Designing an antibody against a Chromera velia gag domain protein

How can an antibody grip a surface that mixes positive charge, negative charge and exposed hydrophobic groups? That is the problem posed by this largely helical site on a retrotransposon gag domain-containing protein from Chromera velia CCMP2878. Burying nonpolar surface is usually favorable, but charged groups that give up their water need suitable partners in return. Every structure and outcome here is computed from a model of the complex, not measured.

The target sequence: MKYGNKTVQKYTDDFIEKTMQIEDITEANLLHDYLRGLPTDIRLAVKRWGVTGLEAVMTVADEEDQLIRGKRTNGDGHVA

The starting antibody Fv: VH: QVQLKESGPGLVAPSQSLSITCTVSGFSLTFSIVHWVRQPPGKGLEWLGVIWFDDDKIYNSALMSRVSISKDNSKSQVFLKMKSLQTDDTAMYYCARITLAYDRGGYGMDYWGQGTSVTVSS VL: QAVVTQESALTTSPGETVTLTCRSSTGADDFFRSANWVQEKPDHLFTGLIGGDGRRIPGVPARFSGSLIGDKAALTITGAQTEDEAIYFCALVVNGHWVFGGGTKLTVL

Co-folded model of the target and the binder:
């Protein structure tokens, strides 16, 4: 119920909304949970960039998703 | 007290395999990222690879055919294995951590092991 | 192959401000999110100074700061101390690989 049903941007928005309600949650726990919910190819791409701050991770994850979707749209979107 | 300590074989014959263990204490591998780095005599630092807390691994592509990294969280150990060693693999070998547990950021290679010397010689 | 270039040596005096720089041969965009700074003291005593988020690692003296200056990553020591005499390495992430610079030997006279 992760990547196949929504964009990373939607996942990120949902993640922020849910975690805003949690008091005293650490950035380490947020990063751990956020990374776990990413599709494997995007999670590895973020890790290859070596970014570790939560905002930076979310930014790179969205950029990688857009890149991958651009490739899929060029290959898959022409079949419809 | 945060510590990392490498333990390796010291001397290895050419074409053989290397195993080094990084034993950590004072922190959990659950929120840490561990890098392996080596330094040949009189030369600069060379990154070998990294293992993330969720077992994702990234390797130096020039070495990935002969390097593997693994860990055992319950033993507080991270392992480096290299095969097909040659004399130019002679170096000091280090493990270094990045912890995500700092509450105000500063996610860098804050603690390094003392290093273990590996000599590849007949 | 990407090369990370640092000054080979710099000399400063106690109380002076000194800036060490770090540049990737393949361009500034390769390192903007991951420049790390590490200090080496004798013998092979490595410790981190600045994380890839550009922030000081907890416990590092406030005189150390990381920044971007043009197409370079920079480490600034504001009010250098004699104990800051060391070798300083930067590490950048270039095409998914961590690449260390050659190190800058800082002398404090």
């Amino acid at each position: 119920m992760k990547y196949g049903n929504k964009t990373v941007q939607k996942y990120t928005d949902d993640f922020i909304e849910k975690t805003m309600q949690i008091e005293d949650i650490t950035e380490a726990n947020l990063l751990h949970d956020y990374l776990r919910g990413l599709p494997t190819d995007i999670r590895l791409a973020v890790k290859r960039w070596g970014v570790t701050g939560l905002e930076a991770v979310m930014t790179v994850a969205d950029e990688e998703d857009q890149l991958i979707r651009g490739k899929r749209t060029n290959g898959d979107g022409h079949v419809a | 007290q945060v510590q990392l300590k490498e333990s390796g074989p010291g001397l290895v014959a050419p074409s053989q395999s290397l195993s080094i263990t990084c034993t950590v204490s004072g922190f959990s591998l659950t929120f840490s990222i561990v890098h392996w780095v080596r330094q040949p005599p009189g030369k600069g630092l060379e990154w070998l690879g990294v293992i993330w807390f969720d077992d994702d691994k990234i390797y130096n592509s020039a070495l990935m055919s002969r390097v593997s990294i693994s860990k055992d969280n319950s033993k507080s150990q991270v392992f480096l294995k290299m095969k097909s060693l040659q004399t130019d693999d002679t170096a000091m070998y280090y493990c270094a951590r990045i912890t995500l547990a700092y509450d105000r950021g500063g996610y860098g290679m804050d603690y390094w092991g003392q290093g273990t010397s590996v000599t590849v010689s007949s | 192959q990407a090369v990370v270039t640092q000054e080979s040596a710099l000399t400063t005096s106690p109380g002076e401000t000194v800036t060490l720089t770090c540049r990737s041969s393949t361009g500034a965009d390769d390192f903007f999110r991951s420049a790390n700074w590490v200090q080496e003291k004798p013998d092979h005593l490595f410790t981190g100074l600045i994380g890839g988020d550009g922030r000081r690692i907890p416990g590092v003296p406030a005189r150390f700061s990381g920044s971007l200056i043009g197409d370079k990553a920079a480490l600034t020591i504001t009010g250098a101390q004699t104990e800051d005499e060391a070798i300083y390495f930067c590490a950048l992430v270039v095409n998914g690989h961590w690449v260390f610079g050659g190190g800058t030997k800082l002398t404090v006279l």

Antibody residues are marked HC for the heavy chain or LC for the light chain, numbered sequentially along each chain rather than by an antibody scheme. Unmarked residues belong to the target. Each trial is made on the current lead and compared with it, beginning with the starting design.

What happens with HC Asp54Asn, in CDR-H2? The modelled interface deteriorates sharply. HC Asp54 forms salt bridges with Arg43 and Lys47 on a target helix, whereas the variant cannot be placed reliably on the target at all. Asparagine is nearly the same size as aspartate but neutral, so the lost charge is the likely cause.

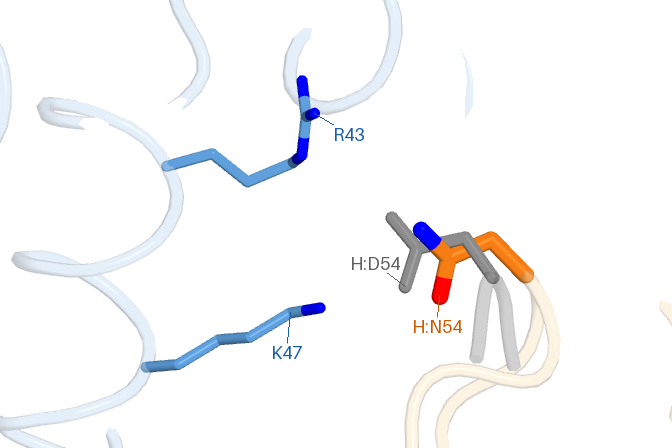
HC Asp54Asn beside target Arg43 and Lys47, with the old side chain gray, the new one orange and target residues blue. In every panel, a dashed line is a polar contact in that particular model; only those that persist from model to model count as bonds in the text.

What does HC Ile58Leu do, further along CDR-H2? Predicted binding is essentially unchanged. Isoleucine rests against Arg48, and leucine keeps that contact and also reaches Lys47, while HC Tyr107 loses touch with Gly53. Either isomer seems able to lie along the hydrocarbon stems of these basic side chains. The current lead keeps isoleucine.

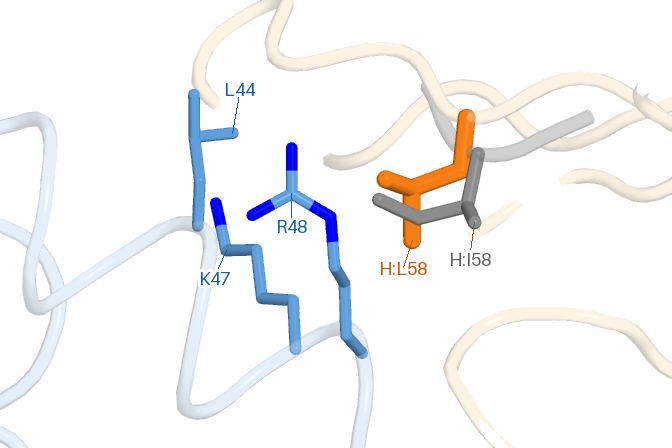
HC Ile58Leu with target Leu44, Lys47 and Arg48.

How does HC Tyr107His fare in CDR-H3? The variant is predicted to bind more tightly and becomes the current lead. Tyrosine hydrogen bonds to Glu27 and lies against Glu27, Thr52 and Gly53. Histidine gives up Glu27 and Gly53 but stays against Thr52 and hydrogen bonds to it. The smaller polar ring may suit this target loop better, even though it touches less of the surface.

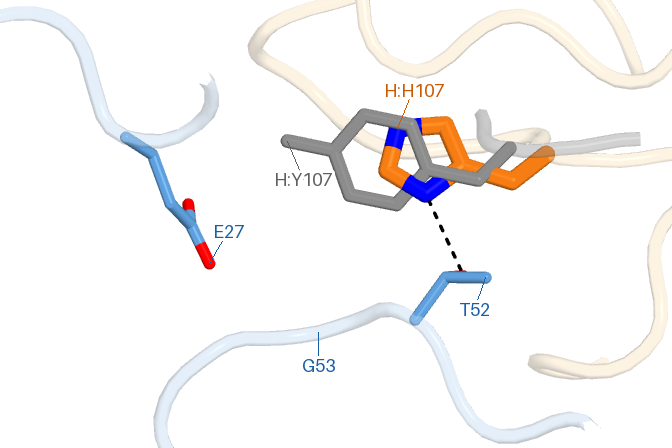
HC Tyr107His with target Glu27, Thr52 and Gly53.

What follows from pairing HC Arg104Gly with LC Phe31Asp? The modelled interface improves, and both mutations pass into the current lead. HC Arg104, in CDR-H3, has no stable contact with the target, but the glycine hydrogen bonds to Glu27 through its backbone. Neighboring HC Asp103 now settles against Glu27 and hydrogen bonds to that residue's backbone, despite bringing like charges close. LC position 31, in CDR-L1, has no lasting contact before or after. Glycine's flexibility may let the heavy-chain loop approach, but the trial does not separate the two mutations.

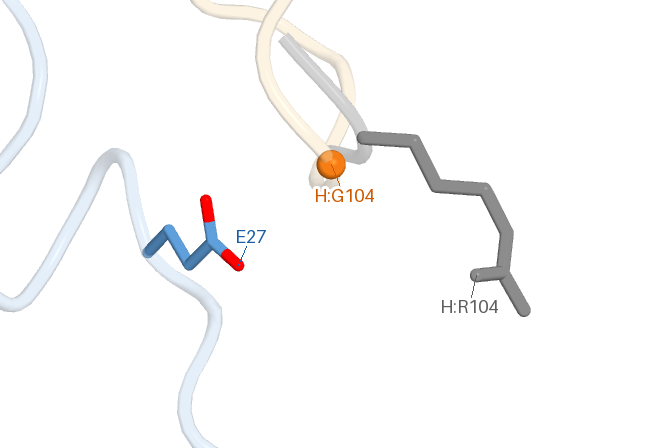
HC Arg104Gly with target Glu27.

Where does HC Leu100His, also in CDR-H3, lead? The design is predicted to bind much more weakly. Leucine sits against Thr52, whereas histidine lies against Ala28. HC Ile33 and HC Trp52 pick up Thr52 and HC Phe53 reaches Leu31, but HC Asp103 loses its hold on Glu27. A polar ring in place of an aliphatic chain appears to disturb the seating of the loop.

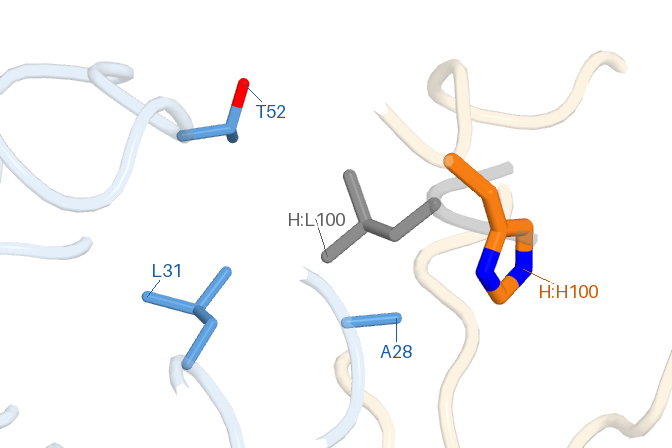
HC Leu100His with target Ala28, Leu31 and Thr52.

What is the effect of HC Trp52Tyr/Asp103Arg? The modelled interface deteriorates greatly. In CDR-H2, tryptophan spans Leu35 and Lys47, while the smaller tyrosine keeps only Lys47. Arginine might seem a natural partner for Glu27, yet it only grazes Ile25, Glu27 and Leu30, and the aspartate's hydrogen bond is gone. HC Leu100 also leaves Thr52, as HC Ile98 meets Thr52 and LC Trp98 meets Gly50. Either mutation could be responsible for the setback.

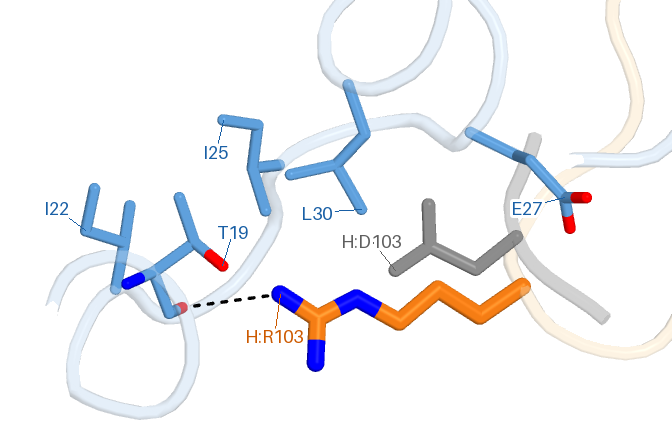
HC Asp103Arg, with the old binder laid onto the new pose, beside target Thr19, Ile22, Ile25, Glu27 and Leu30.

And HC Phe53Leu/Leu100His? Predicted binding is far weaker. In CDR-H2, phenylalanine lies against His32, and leucine touches both His32 and Leu31. HC His100 again trades Thr52 for Ala28, with HC Ile33, HC Trp52 and HC Ile98 taking up Thr52, and the hydrogen bonds from HC Asp103 and HC Gly104 to Glu27 vanish. Since the histidine causes a large loss alone, this says little about leucine at HC position 53.

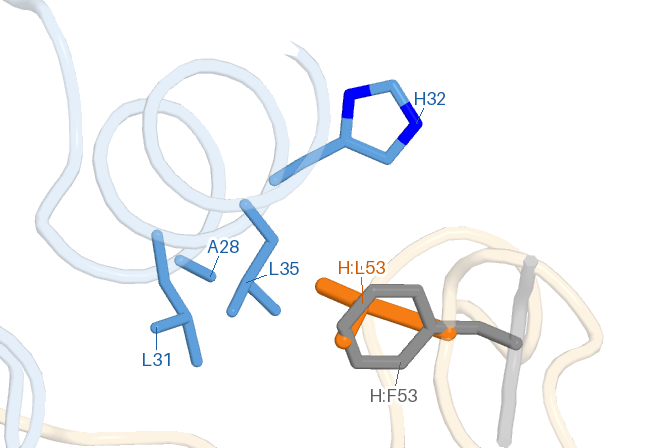
HC Phe53Leu with target Ala28, Leu31, His32 and Leu35.

How does the CDR-H3 tip respond to HC Asp103Tyr/Gly104Asn? The variant is predicted to bind more weakly. Both original residues hydrogen bond to Glu27, but tyrosine finds no stable partner and asparagine merely brushes it. HC His107 gains a hydrogen bond to the Thr52 backbone, apparently too little to compensate. The larger pair probably fits less well here, though their separate effects are unknown.

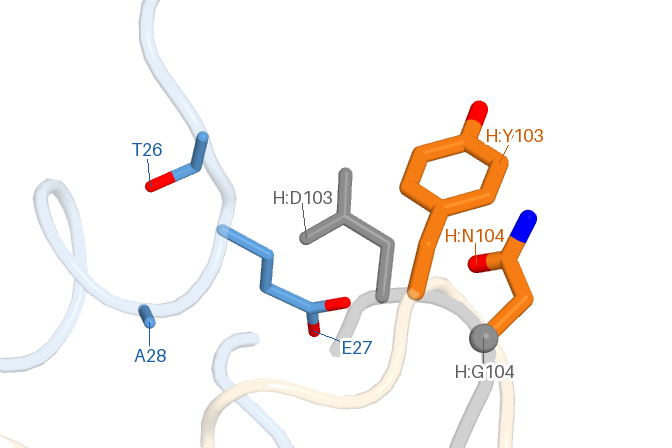
HC Asp103Tyr/Gly104Asn with target Thr26, Glu27 and Ala28.

What does HC Asp54Asn do in the current lead? Again the modelled interface deteriorates sharply. This time the complex can be placed, and it shows a hydrogen bond to Lys47 replacing the salt bridges to Arg43 and Lys47. HC Leu100 gains Ala28 and HC His107 bonds to the Thr52 backbone, while HC Asp103 sits less snugly against Glu27. A neutral hydrogen bond seems a poor substitute for charge pairing.

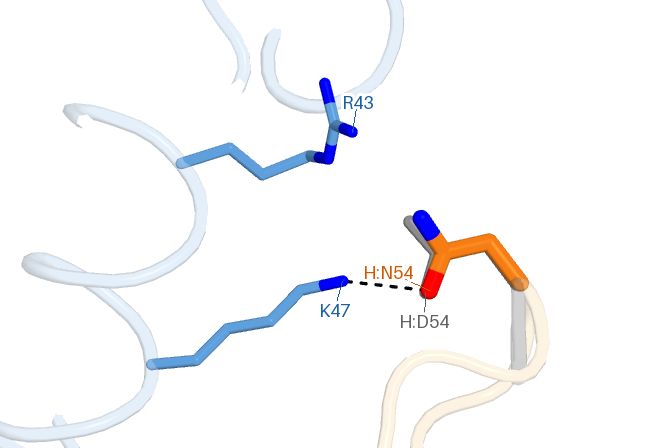
HC Asp54Asn with target Arg43 and Lys47.

What comes of HC Phe31Ser, in CDR-H1? The modelled interface holds about level, and the mutation is not kept. Phenylalanine covers Ala28 and Asn29, while serine makes no lasting contact. The ring apparently contributes little, a reminder that a visible contact need not be an important one.

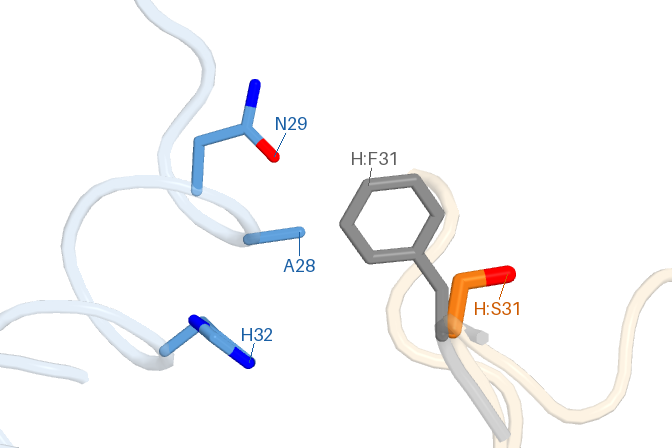
HC Phe31Ser with target Ala28, Asn29 and His32.

How does HC Asp54Thr compare with the current lead? It is predicted to bind far more weakly. Threonine hydrogen bonds to Lys47 but cannot form the salt bridges, and HC Gly104 loses its bond to Glu27. Neutral side chains of different shapes now give the same result, which strengthens the inference that charge matters here.

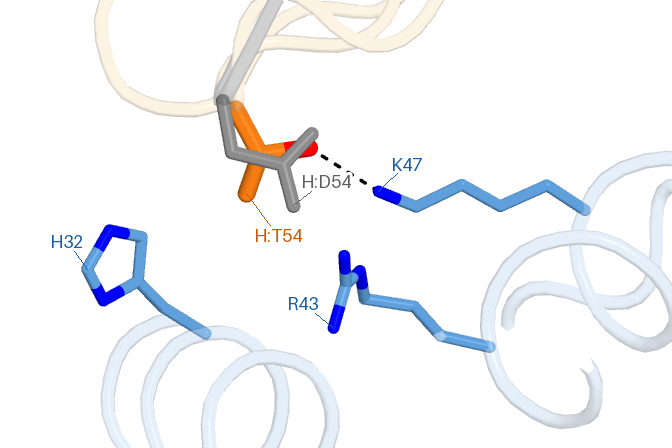
HC Asp54Thr with target His32, Arg43 and Lys47.

What about HC Ile33Tyr, in CDR-H1? The modelled interface deteriorates markedly. Isoleucine only skims Thr52, and tyrosine makes fuller contact with it. However, HC Trp52 comes away from Leu35 and HC Asp103 no longer rests against Glu27. The bulky ring may win its own contact by displacing others.

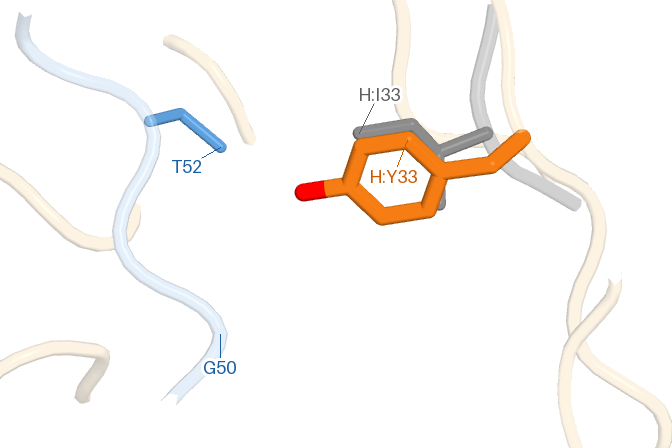
HC Ile33Tyr with target Gly50 and Thr52.

What happens with HC Asp56Asn, in CDR-H2? Predicted binding falls steeply. The aspartate forms salt bridges with Arg43 and Lys47 and lies against Leu44 and Lys47, while asparagine only rests on Lys47. HC Asp103 loses Glu27 too, and new contacts from HC Phe53 to Leu31, HC Ile98 to Thr52 and HC Leu100 to Ala28 do not make up for it. The basic patch appears to need both aspartates.

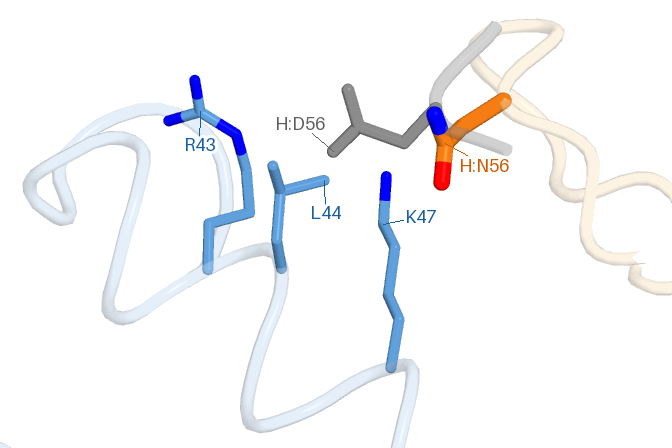
HC Asp56Asn with target Arg43, Leu44 and Lys47.

How does CDR-H3 take HC Gly105Pro? The modelled interface is much the same, so glycine stays. It only grazes Glu27, and proline has no stable contact. Although proline restricts the backbone, this position seems to have little at stake.

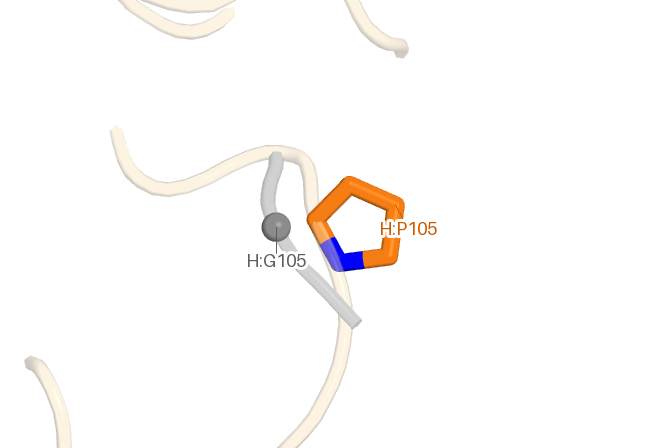
HC Gly105Pro, with no target residue close enough to be drawn.

What does LC Val93Leu do in CDR-L3? The variant is predicted to bind much more weakly. Valine sits against Trp49, and leucine keeps that contact while adding Arg48. The contacts do not explain the loss, though the longer side chain may crowd the site.

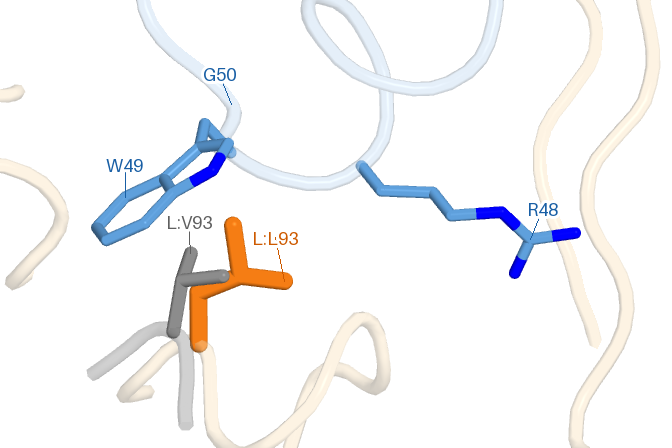
LC Val93Leu with target Arg48, Trp49 and Gly50.

What results from HC Phe31Leu together with LC Arg33Lys? Predicted binding hardly shifts, and neither is adopted. The leucine only brushes Ala28, where phenylalanine covers Ala28 and Asn29. LC Arg33, in CDR-L1, touches Val51 in the starting design but in the current lead lies against Trp49 and forms a salt bridge with Glu63. Lysine preserves both interactions and adds Val60, suggesting that either long, positive side chain can serve.

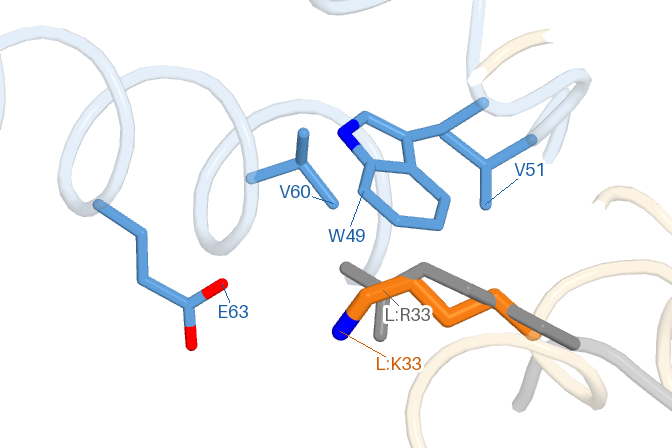
LC Arg33Lys with target Trp49, Val51, Val60 and Glu63.

What about HC Phe53Lys combined with LC Gly96Asn? The modelled interface deteriorates severely, leaving no dependable placement of the antibody. In the current lead, HC Phe53 lies against His32 and LC Gly96, in CDR-L3, just reaches Arg48. Lysine may be unwelcome so near the target's basic patch, or asparagine may strain the light-chain loop, but neither idea can be checked here.

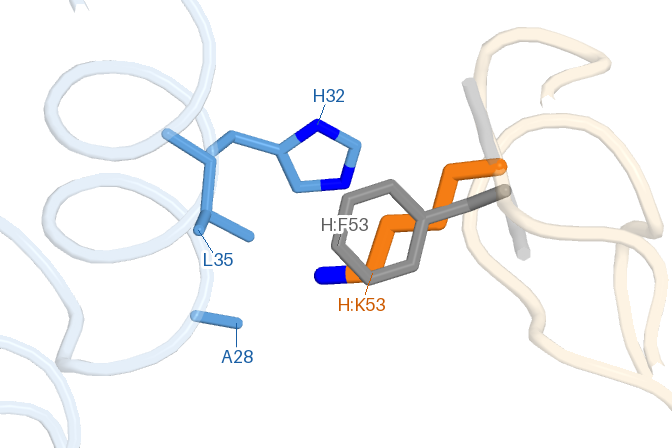
HC Phe53Lys, with the variant laid onto the earlier design's pose, beside target Ala28, His32 and Leu35.

How does HC Phe53Val fare alongside LC Val93Pro? The pair is predicted to bind more weakly. The valine loses phenylalanine's contact with His32, while the proline remains against Trp49. The shortened heavy-chain side chain is a plausible cause, but proline could also alter CDR-L3.

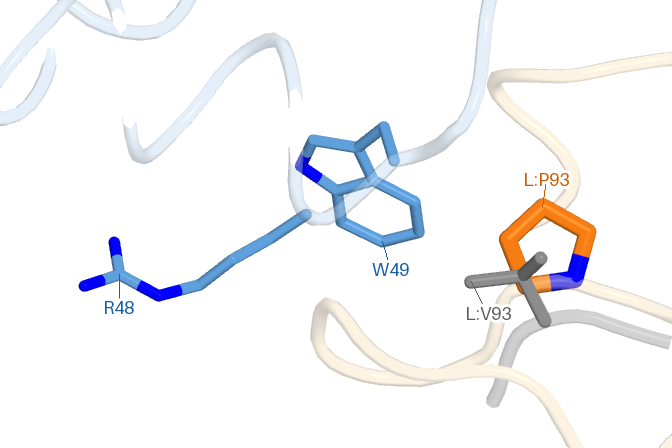
LC Val93Pro with target Arg48 and Trp49.

The best design overall carries HC Arg104Gly/Tyr107His and LC Phe31Asp. It is predicted to bind far more tightly than the starting antibody, and its interface is modelled with confidence.

Its sequence: VH: QVQLKESGPGLVAPSQSLSITCTVSGFSLTFSIVHWVRQPPGKGLEWLGVIWFDDDKIYNSALMSRVSISKDNSKSQVFLKMKSLQTDDTAMYYCARITLAYDGGGHGMDYWGQGTSVTVSS VL: QAVVTQESALTTSPGETVTLTCRSSTGADDDFRSANWVQEKPDHLFTGLIGGDGRRIPGVPARFSGSLIGDKAALTITGAQTEDEAIYFCALVVNGHWVFGGGTKLTVL

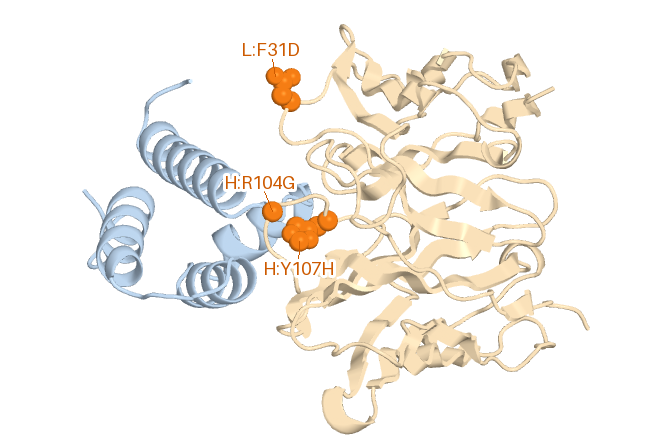
The whole final complex, with the target pale blue, the binder pale orange and side chains that differ from the start as orange spheres.

What does this target want from a binder? Above all, the predictions favor negative charge at both HC 54 and HC 56, facing Arg43 and Lys47. Around this pair, they favor retaining the aromatic HC Trp52 against Leu35 and Lys47 and HC Phe53 against His32, although these were changed only alongside other mutations. Aliphatic side chains of modest size suit HC 33 and HC 100 near Thr52, and LC 93 against Trp49.

In CDR-H3, the predictions favor the compact HC Asp103 and HC Gly104 pair hydrogen bonding to Glu27, and histidine over tyrosine at HC 107, though its bond to Thr52 is not a steady feature of the final model. Arginine or lysine at LC 33 can pair with Glu63, and HC 31, HC 58 and HC 105 tolerate the substitutions tried. The predictions argue against neutralizing either CDR-H2 aspartate, placing histidine at HC 100, or adding bulk at HC 33 or LC 93, even when doing so creates a new contact.